Target, a DUF6998 domain-containing protein from Synechococcales (possibly one domain of it): MANAKRIHQLLNRLYKICDELSEECDGRPCTPSGFCVGTPGEYLAADAFGLKLLPGNSKDFDAETELGEPVQIRTSGKGSYVPIYGSKGLLLVVRIRRTMIELIYGGPAINPWENARKPNHRGVRSISISLLKGLHAELPLALRLKKICTANQ

Starting design, a 65-residue minibinder: SGEEERLKRLFREFKRKNKELNKKFSRKFDALSESGTATEKDYDDAYREEENEFDDLDRAYKRAQ

Predicted starting complex, target first:
Amino acid sequence: MANAKRIHQLLNRLYKICDELSEECDGRPCTPSGFCVGTPGEYLAADAFGLKLLPGNSKDFDAETELGEPVQIRTSGKGSYVPIYGSKGLLLVVRIRRTMIELIYGGPAINPWENARKPNHRGVRSISISLLKGLHAELPLALRLKKICTANQ
Amino acid sequence: SGEEERLKRLFREFKRKNKELNKKFSRKFDALSESGTATEKDYDDAYREEENEFDDLDRAYKRAQ
């Protein structure tokens, strides 16, 4: 909880510095990318949904719910597709804009898995953001992962 | 409402078309594998076709909303 609040503050300050750089560069884009924003984003997403992040060497899952249910966490970048790595447990897909976390899909991984492009010679399945949003909307409310209180530090 | 029903029908069609593309390309890759003569170029062409068709489907869905 305290760590997520500090991460949020630091990431917000990073974006403000990048905004200032852009101004000094005649308004050209100075957007941070890579692990510099991806790693904090995963922590912010886990905090927003009350998930416990697993150690970095965990194989198939990134987090667990309070009840110990395993969760894959995927963050949407610029592309229209995200990779998914299995049908077991839960899947959380979010889009991160600066420090804002937008829910794309949060629920059983089986639904996206069955609707994803199947792996062939190239590896993991992938699924579009548009398809994920629609699948999420079809989920019974009881099966949806939910953001916990937004006033949470 | 009429709009809500339209959006639900639109998504059902999108989901159906997505599954049909999956079947199409699953069969195509199986056929390449079973031929015994498929080249790396044949697989690359099929993957490019797959990517294009899924992208077209996604864009069409976005436009229809």

The site spans the target's helical residues N115, S130, L131, G134, L135 and E138, strand residues Y81 and S128, and loop residues S80 and A116 to R122. Every residue named here with a number of 80 or above is the target's, and the rest are the binder's. All structures are predictions, and every statement about binding is inferred from them without measurement.

The binder starts with two helices on this site. On helix 1, F11 lies against the target's L131, G134, L135 and E138, and F14 against S130 and L131. K15 meets N115 and forms a salt bridge with E138, N18 touches L131, and N22 contacts R117 and hydrogen-bonds to the A116 backbone. On helix 2, Y43 rests on H121, Y47 on R122, F54 on R117 and Y61 on S130, while D58 hydrogen-bonds to S128 and S130. Each trial edits the reference, the best design so far, and is compared with it.

Trial 1 makes F54H on helix 2, and the result is a predicted loss. The phenylalanine lies against the target's R117. Histidine keeps that contact and adds a backbone hydrogen bond with Y81, and the binder's D55 also bonds to Y81. A smaller, more polar ring may cover the arginine less well in this setting, but the contacts alone do not account for the loss. The starting design remains the reference.

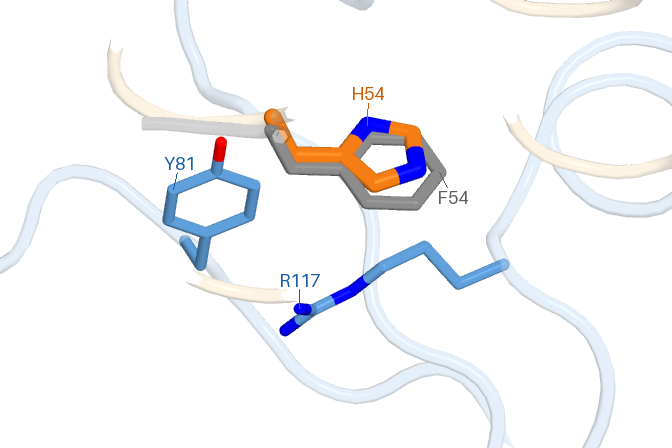
F54H beside the target's Y81 and R117, with the old side chain gray, the new one orange and target residues blue. Only one of the repeated predictions is pictured each time, with dashes for its possible hydrogen bonds; the discussion ignores those that don't recur across predictions.

Trial 2, E50R on helix 2, is expected to give a weaker binder. The glutamate only grazes the target's R117 and N120. Arginine reaches further, lying against R117 and hydrogen-bonding to the K118 backbone, but it brings its positive charge close to that of R117. Repulsion plausibly outweighs the added contact, and the edit is dropped.

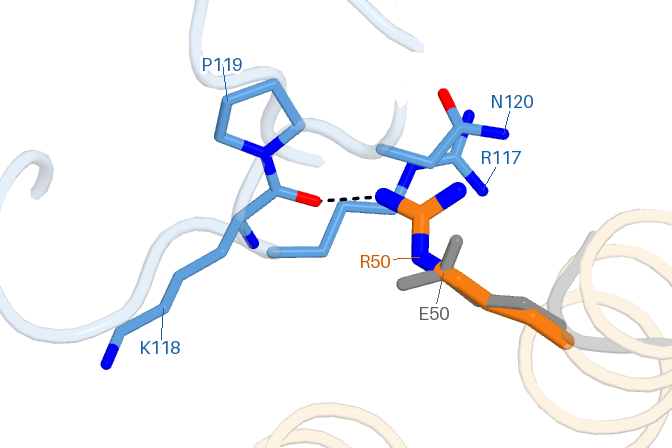
E50R with the target's R117, K118, P119 and N120.

Trial 3 combines F11N, Y43F, D58E and K62L, for a large predicted loss. The variant cannot be placed on the target with confidence, so only the old contacts are known. F11N removes the ring covering the target's L131, G134, L135 and E138, and Y43F takes the hydroxyl from a residue resting on H121. D58E lengthens the side chain that bonds to S128 and S130, while K62L replaces a lysine at the fringe of S80 and S130. Lost hydrophobic cover or disturbed hydrogen bonds could each matter, but the edits cannot be separated. None is kept.

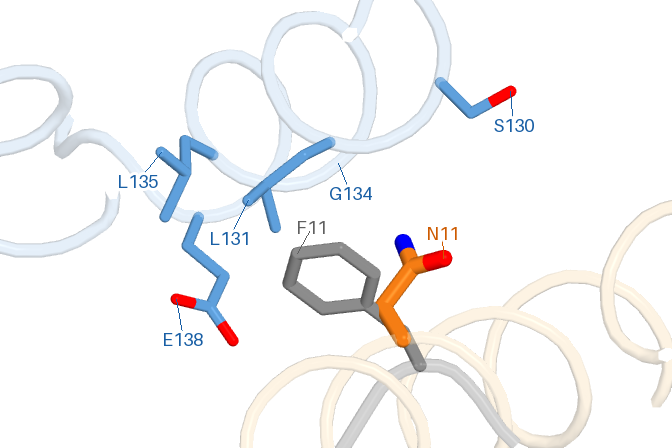
F11N, with the variant laid onto the earlier design's pose, near the target's S130, L131, G134, L135 and E138.

Trial 4 makes E50Q, which brings a predicted gain. The glutamate's faint contacts with the target's R117 and N120 give way to an equally faint one with K118. Glutamine is about the same size but carries no charge. Together with the arginine result, this suggests that a neutral side chain suits position 50, though no new bond explains the gain. The Q50 design becomes the reference.

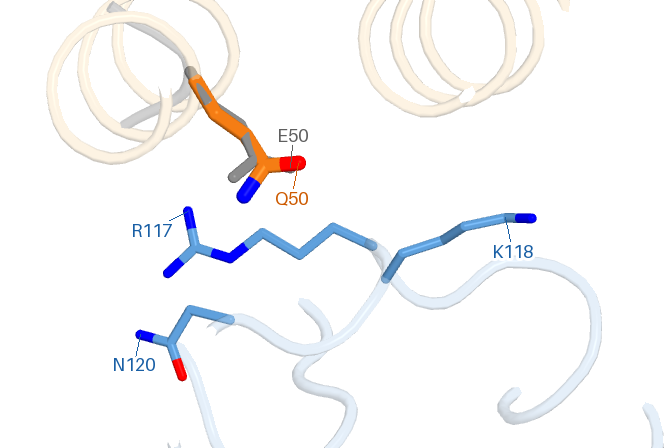
E50Q with the target's R117, K118 and N120.

With D55F on helix 2, the design in trial 5 is expected to be a much weaker binder. The aspartate makes only light contact with the target's Y81 and R117, yet phenylalanine leaves the complex without a reliable pose. The ring may be too bulky for the space, or the negative charge may be useful near the arginine even without a close bond. D55 stays.

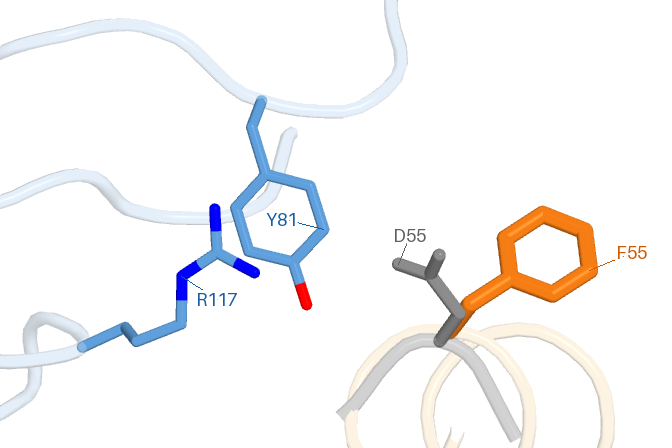
D55F beside the target's Y81 and R117.

Trial 6 makes F14W, N18Q, Y47F and D55Y together, and the predicted loss is large. No dependable binding arrangement emerges. In the reference, F14 lies on the target's S130 and L131, N18 bonds to the N115 backbone, Y47 rests on N120, and D55 skirts Y81 and R117. The edits enlarge positions 14, 18 and 55 and remove a hydroxyl at 47. An aromatic ring at 55 echoes the previous trial, but any of the other edits may contribute. The reference is unchanged.

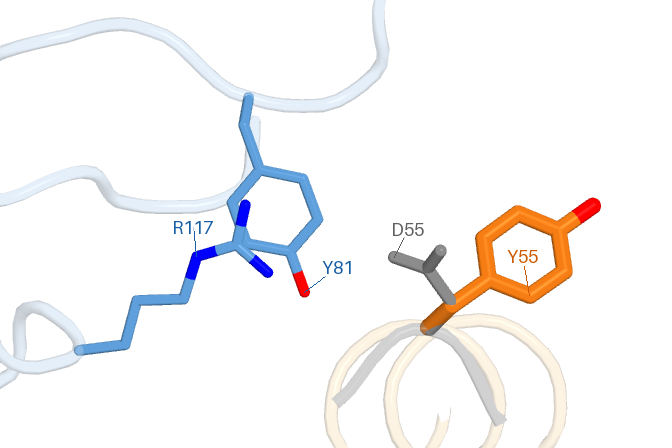
D55Y, with the variant laid onto the earlier design's pose, near the target's Y81 and R117.

Trial 7 tests N18H on helix 1 and returns a predicted loss. Like asparagine, histidine hydrogen-bonds to the target's N115 backbone. It also presses against A116, R117 and L131, and the binder's Y47 gains a bond to the H121 backbone. These added contacts do not explain the outcome, although the rigid ring may fit less comfortably than the small amide. N18 is retained.

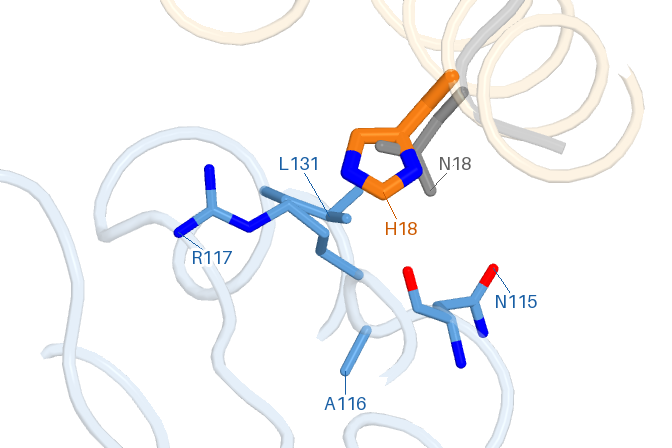
N18H among the target's N115, A116, R117 and L131.

In trial 8, K15S on helix 1 is expected to weaken binding. The lysine forms a salt bridge with the target's E138, whereas serine is short and uncharged and merely brushes N115. Elsewhere, the binder's Q50 bonds to the K118 backbone, D55 pairs with R117, and K62 bonds to S80. These additions apparently fail to make up for the missing charge pair, so K15 stays.

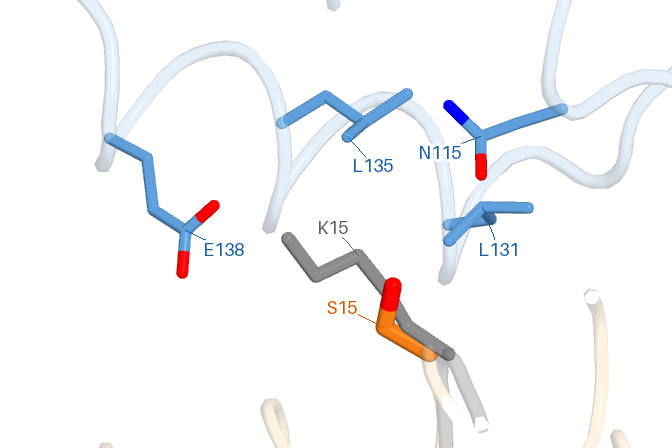
K15S with the target's N115, L131, L135 and E138.

Trial 9 makes S33K on helix 1, and the variant is expected to be a stronger binder. Neither serine nor lysine has a lasting contact with the target. The visible difference lies on helix 2, where D55 now forms a salt bridge with the target's R117. Lysine generally favors helices more than serine does, so it may help by steadying the binder, but any such effect is indirect. K33 joins Q50 in the reference.

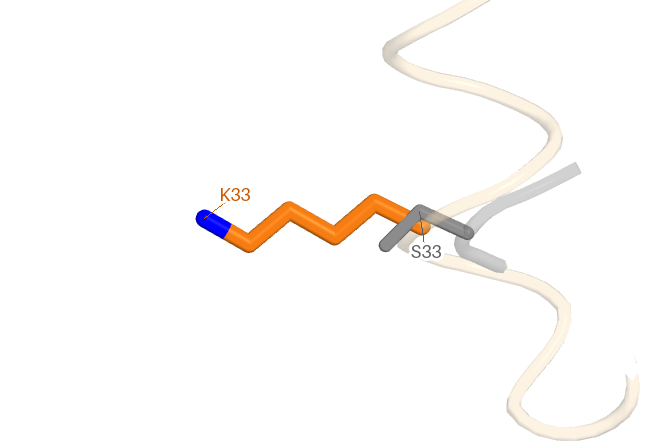
S33K, with no target residue close enough to be drawn.

Y47V on helix 2, in trial 10, leaves predicted binding about the same. Tyrosine lies against the target's N120 and H121, while the smaller valine reaches only N120. The binder's Y43 takes up H121, F29 meets N120, and N22 bonds to the K118 backbone. Meanwhile, the N18 bond to N115 and the D55 salt bridge with R117 disappear. These shifts seem to balance, suggesting that the large ring at 47 is dispensable. The reference keeps Y47.

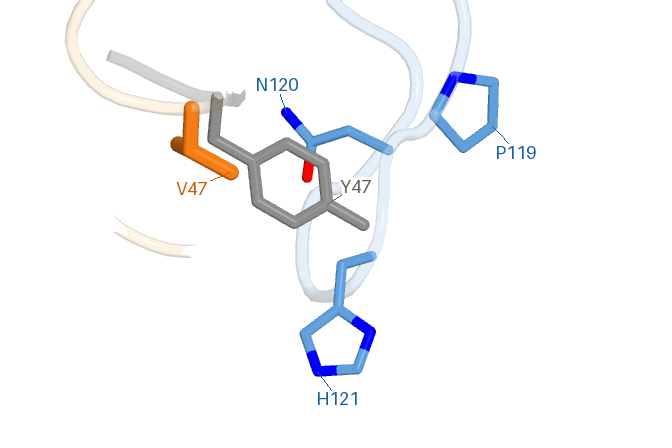
Y47V beside the target's P119, N120 and H121.

Trial 11 makes R12Q on helix 1, with no clear predicted change. The arginine has no persistent target contact, and glutamine adds a hydrogen bond to the target's E138. An exposed hydrogen bond competes with water, which may be why this one brings no evident benefit. The edit is not carried forward.

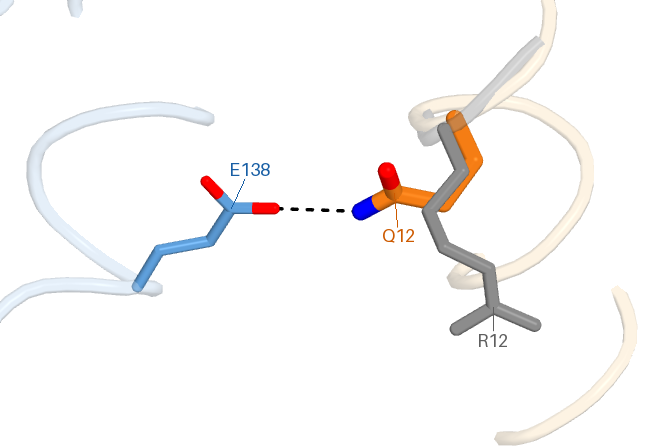
R12Q near the target's E138.

Trial 12, F11M on helix 1, yields a predicted loss. Methionine touches the same target residues as phenylalanine: L131, G134, L135 and E138. The difference probably lies in the quality of the fit. Glycine has no side chain, so G134 leaves an open patch on the target helix that a flat, rigid ring may cover better than a flexible chain. F11 stays.

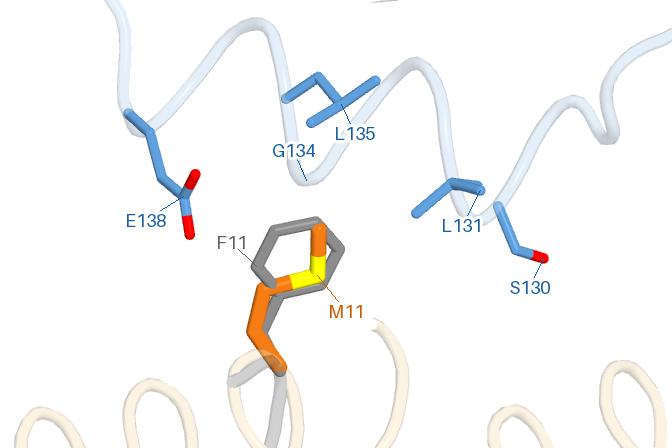
F11M against the target's S130, L131, G134, L135 and E138.

Trial 13 groups F11M with N22L, D55N and K62S, and this design is expected to bind more weakly. M11 now contacts only G134 of the target's hydrophobic patch. L22 rests on N115 and R117 but cannot make asparagine's hydrogen bond to the A116 backbone. N55 gives up the salt bridge and just grazes R117, and S62 keeps only a faint contact with S130. New contacts from the binder's Y47 to P119, and from Q50 to R117 and the K118 backbone, do not appear to compensate. F11M is unfavorable alone, so the share of the other edits is unknown. All are dropped.

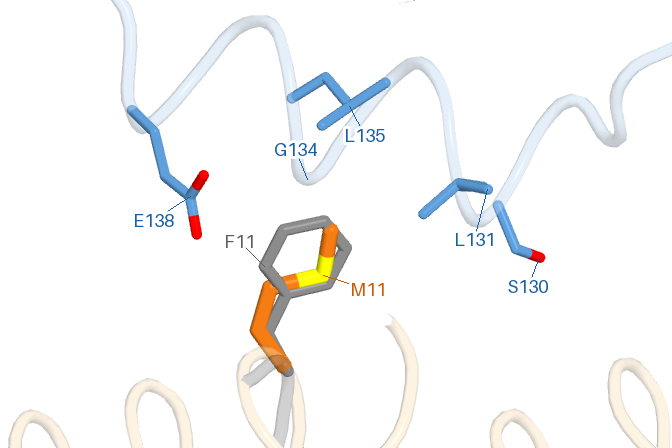
F11M in the combined variant, with the target's S130, L131, G134, L135 and E138.

For trial 14, F14L on helix 1, predicted binding is essentially level. Phenylalanine covers the target's S130 and L131, while leucine holds only L131, and the binder's D58 loses its hydrogen bond to S128. Hydrophobic contact with L131 may be most of what this position needs to supply. With no advantage to leucine, the reference keeps F14.

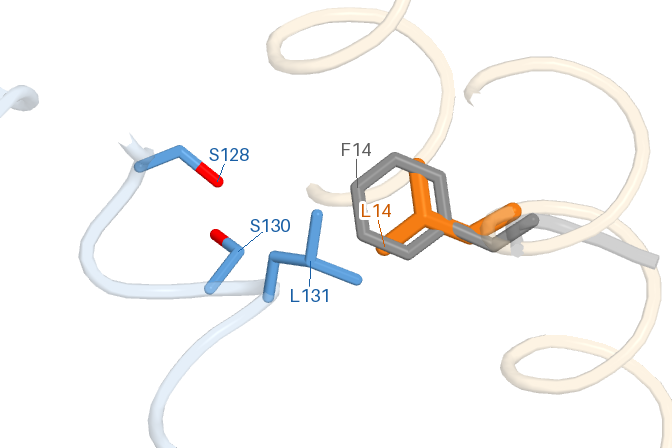
F14L with the target's S128, S130 and L131.

Trial 15 makes S26E on helix 1 and shows neither a predicted gain nor a loss. Serine and glutamate both sit at the edge of contact with the target's K118, and the new negative charge forms no salt bridge with it. The binder's D55 also loses its bridge to R117. As in trial 10, that bridge can vanish without an evident penalty, so it is a doubtful explanation for the gain from S33K. S26 is kept.

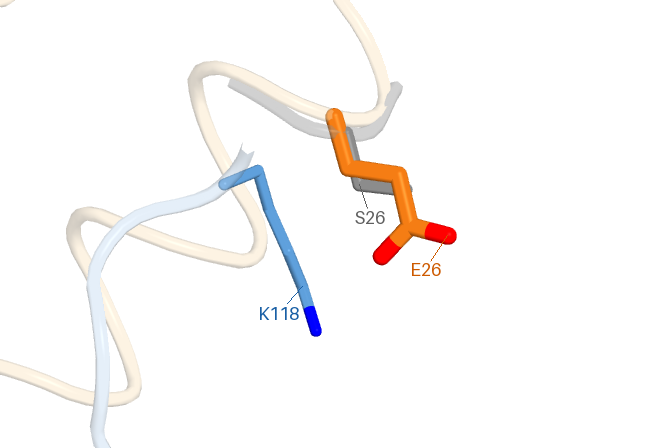
S26E near the target's K118.

K15Q, the edit in trial 16, is expected to make a weaker binder. The salt bridge with the target's E138 is replaced by glancing contacts with N115, L131, L135 and E138, and the binder's N22 gains a bond to the K118 backbone. Glutamine has more reach than serine but is also neutral. Since both fall short of lysine, the positive charge is probably what counts here. The reference stands.

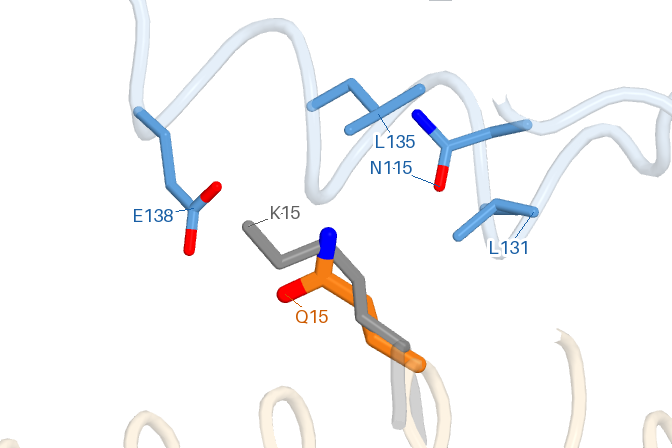
K15Q with the target's N115, L131, L135 and E138.

Trial 17 combines T37K, Y47V, Q50M and F54H, for a predicted gain. Position 37, in the binder's loop, stays clear of the target before and after. V47 withdraws from the target's H121 and only brushes N120. Where Q50 grazed K118, M50 lies along R117, K118 and P119. H54 preserves the contact with R117 and the backbone hydrogen bond with Y81, both of which F54 makes in the current reference. The binder's F29 also settles against P119 and N120, and N22 adds a bond to the N115 backbone.

Methionine is an appealing explanation, since it can cover proline and the hydrocarbon stems of arginine and lysine without adding charge. However, no variant isolates it. On earlier references, Y47V alone was neutral and F54H alone was a predicted loss, so the gain can only be assigned to the combination. All four edits enter the reference.

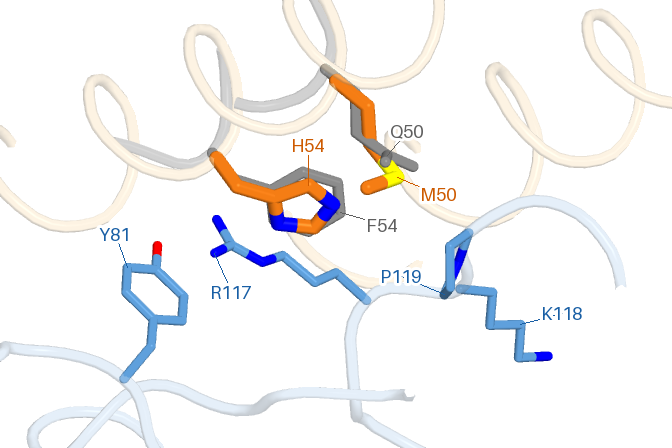
F54H and Q50M with the target's Y81, R117, K118 and P119.

Trial 18 makes N18E, and the variant is expected to be a far weaker binder. Asparagine bonds to the target's N115 backbone and touches L131, while glutamate holds no stable contact. The binder also loses the N22 bond to the A116 backbone and the salt bridge between its E40 and the target's R122. Glutamate cannot donate a hydrogen bond as an amide can, and its charge would be costly to bury beside leucine, which may unsettle the wider interface. N18 stays.

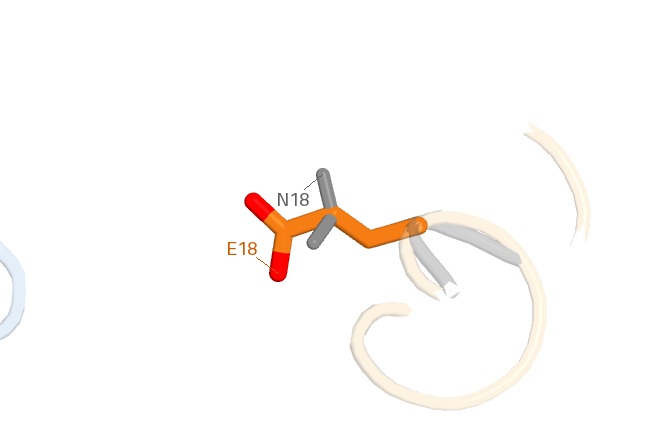
N18E, with the old binder laid onto the new pose and no target residue close enough to be drawn.

Trial 19 makes F11M, F14L, N18S and E40A, giving a large predicted loss. The position of the binder on the target becomes uncertain. The edits replace both rings over the target's L131, shorten the residue that bonds to the N115 backbone, and remove the helix 2 charge that pairs with R122. Earlier, F11M alone was unfavorable and F14L alone was tolerated. Weakening several neighboring contacts at once may be too much, but no single edit can be blamed. None is kept.

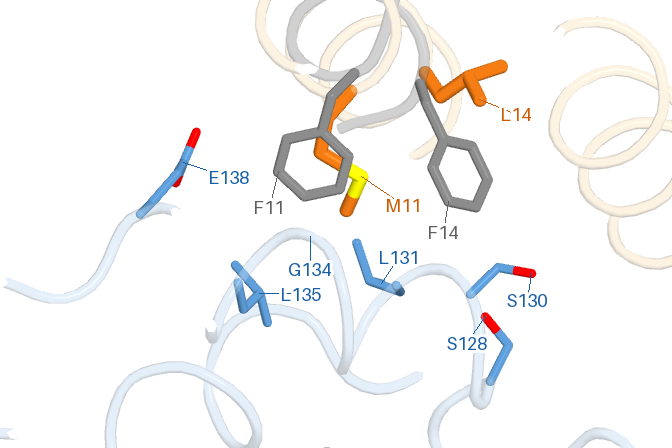
F11M and F14L, with the variant laid onto the earlier design's pose, near the target's S128, S130, L131, G134, L135 and E138.

The best design overall comes from trial 17 and differs from the start by S33K, T37K, Y47V, E50M and F54H. Its interface is predicted with confidence, and it is expected to be a much stronger binder than the starting design.

Final design: SGEEERLKRLFREFKRKNKELNKKFSRKFDALKESGKATEKDYDDAVREMENEHDDLDRAYKRAQ

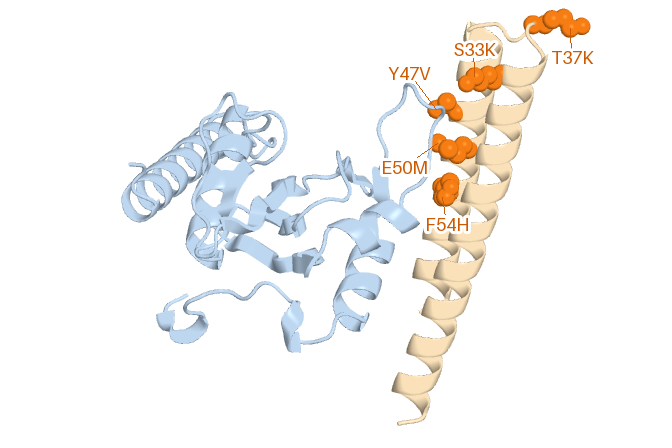
The whole final complex, with the target pale blue, the binder pale orange and the side chains that differ from the start shown as orange spheres.

For this target, the predictions favor a hydrophobic anchor on helix 1 with specific polar contacts beside it. Position 11 prefers phenylalanine to methionine over the target's L131, G134 and L135, while position 14 accepts phenylalanine or leucine against L131. Position 15 favors a positive charge for E138. Position 18 favors asparagine, whose small amide bonds to the N115 backbone. The binder's N22 extends that bonding to A116, though it is never edited alone.

Along the target's R117 to N120 loop, the predictions favor an uncharged residue at binder position 50, either glutamine or, in the final combination, methionine with V47 and H54. Position 55 favors aspartate near Y81 and R117, even though its salt bridge comes and goes. Binder residues F29 and Y43 against the loop, E51 against R117, E40 paired with R122, D58 bonded to S128 and S130, and Y61 on S130 complete the modelled interface, but their individual importance is untested. Away from the interface, lysine is favored over serine at 33.

The predictions argue against arginine at 50, an aromatic ring at 55, histidine or glutamate at 18, and removal of the charge at 15. They also give little reason to add contacts for their own sake, since several variants touch more of the target and are still expected to bind no better.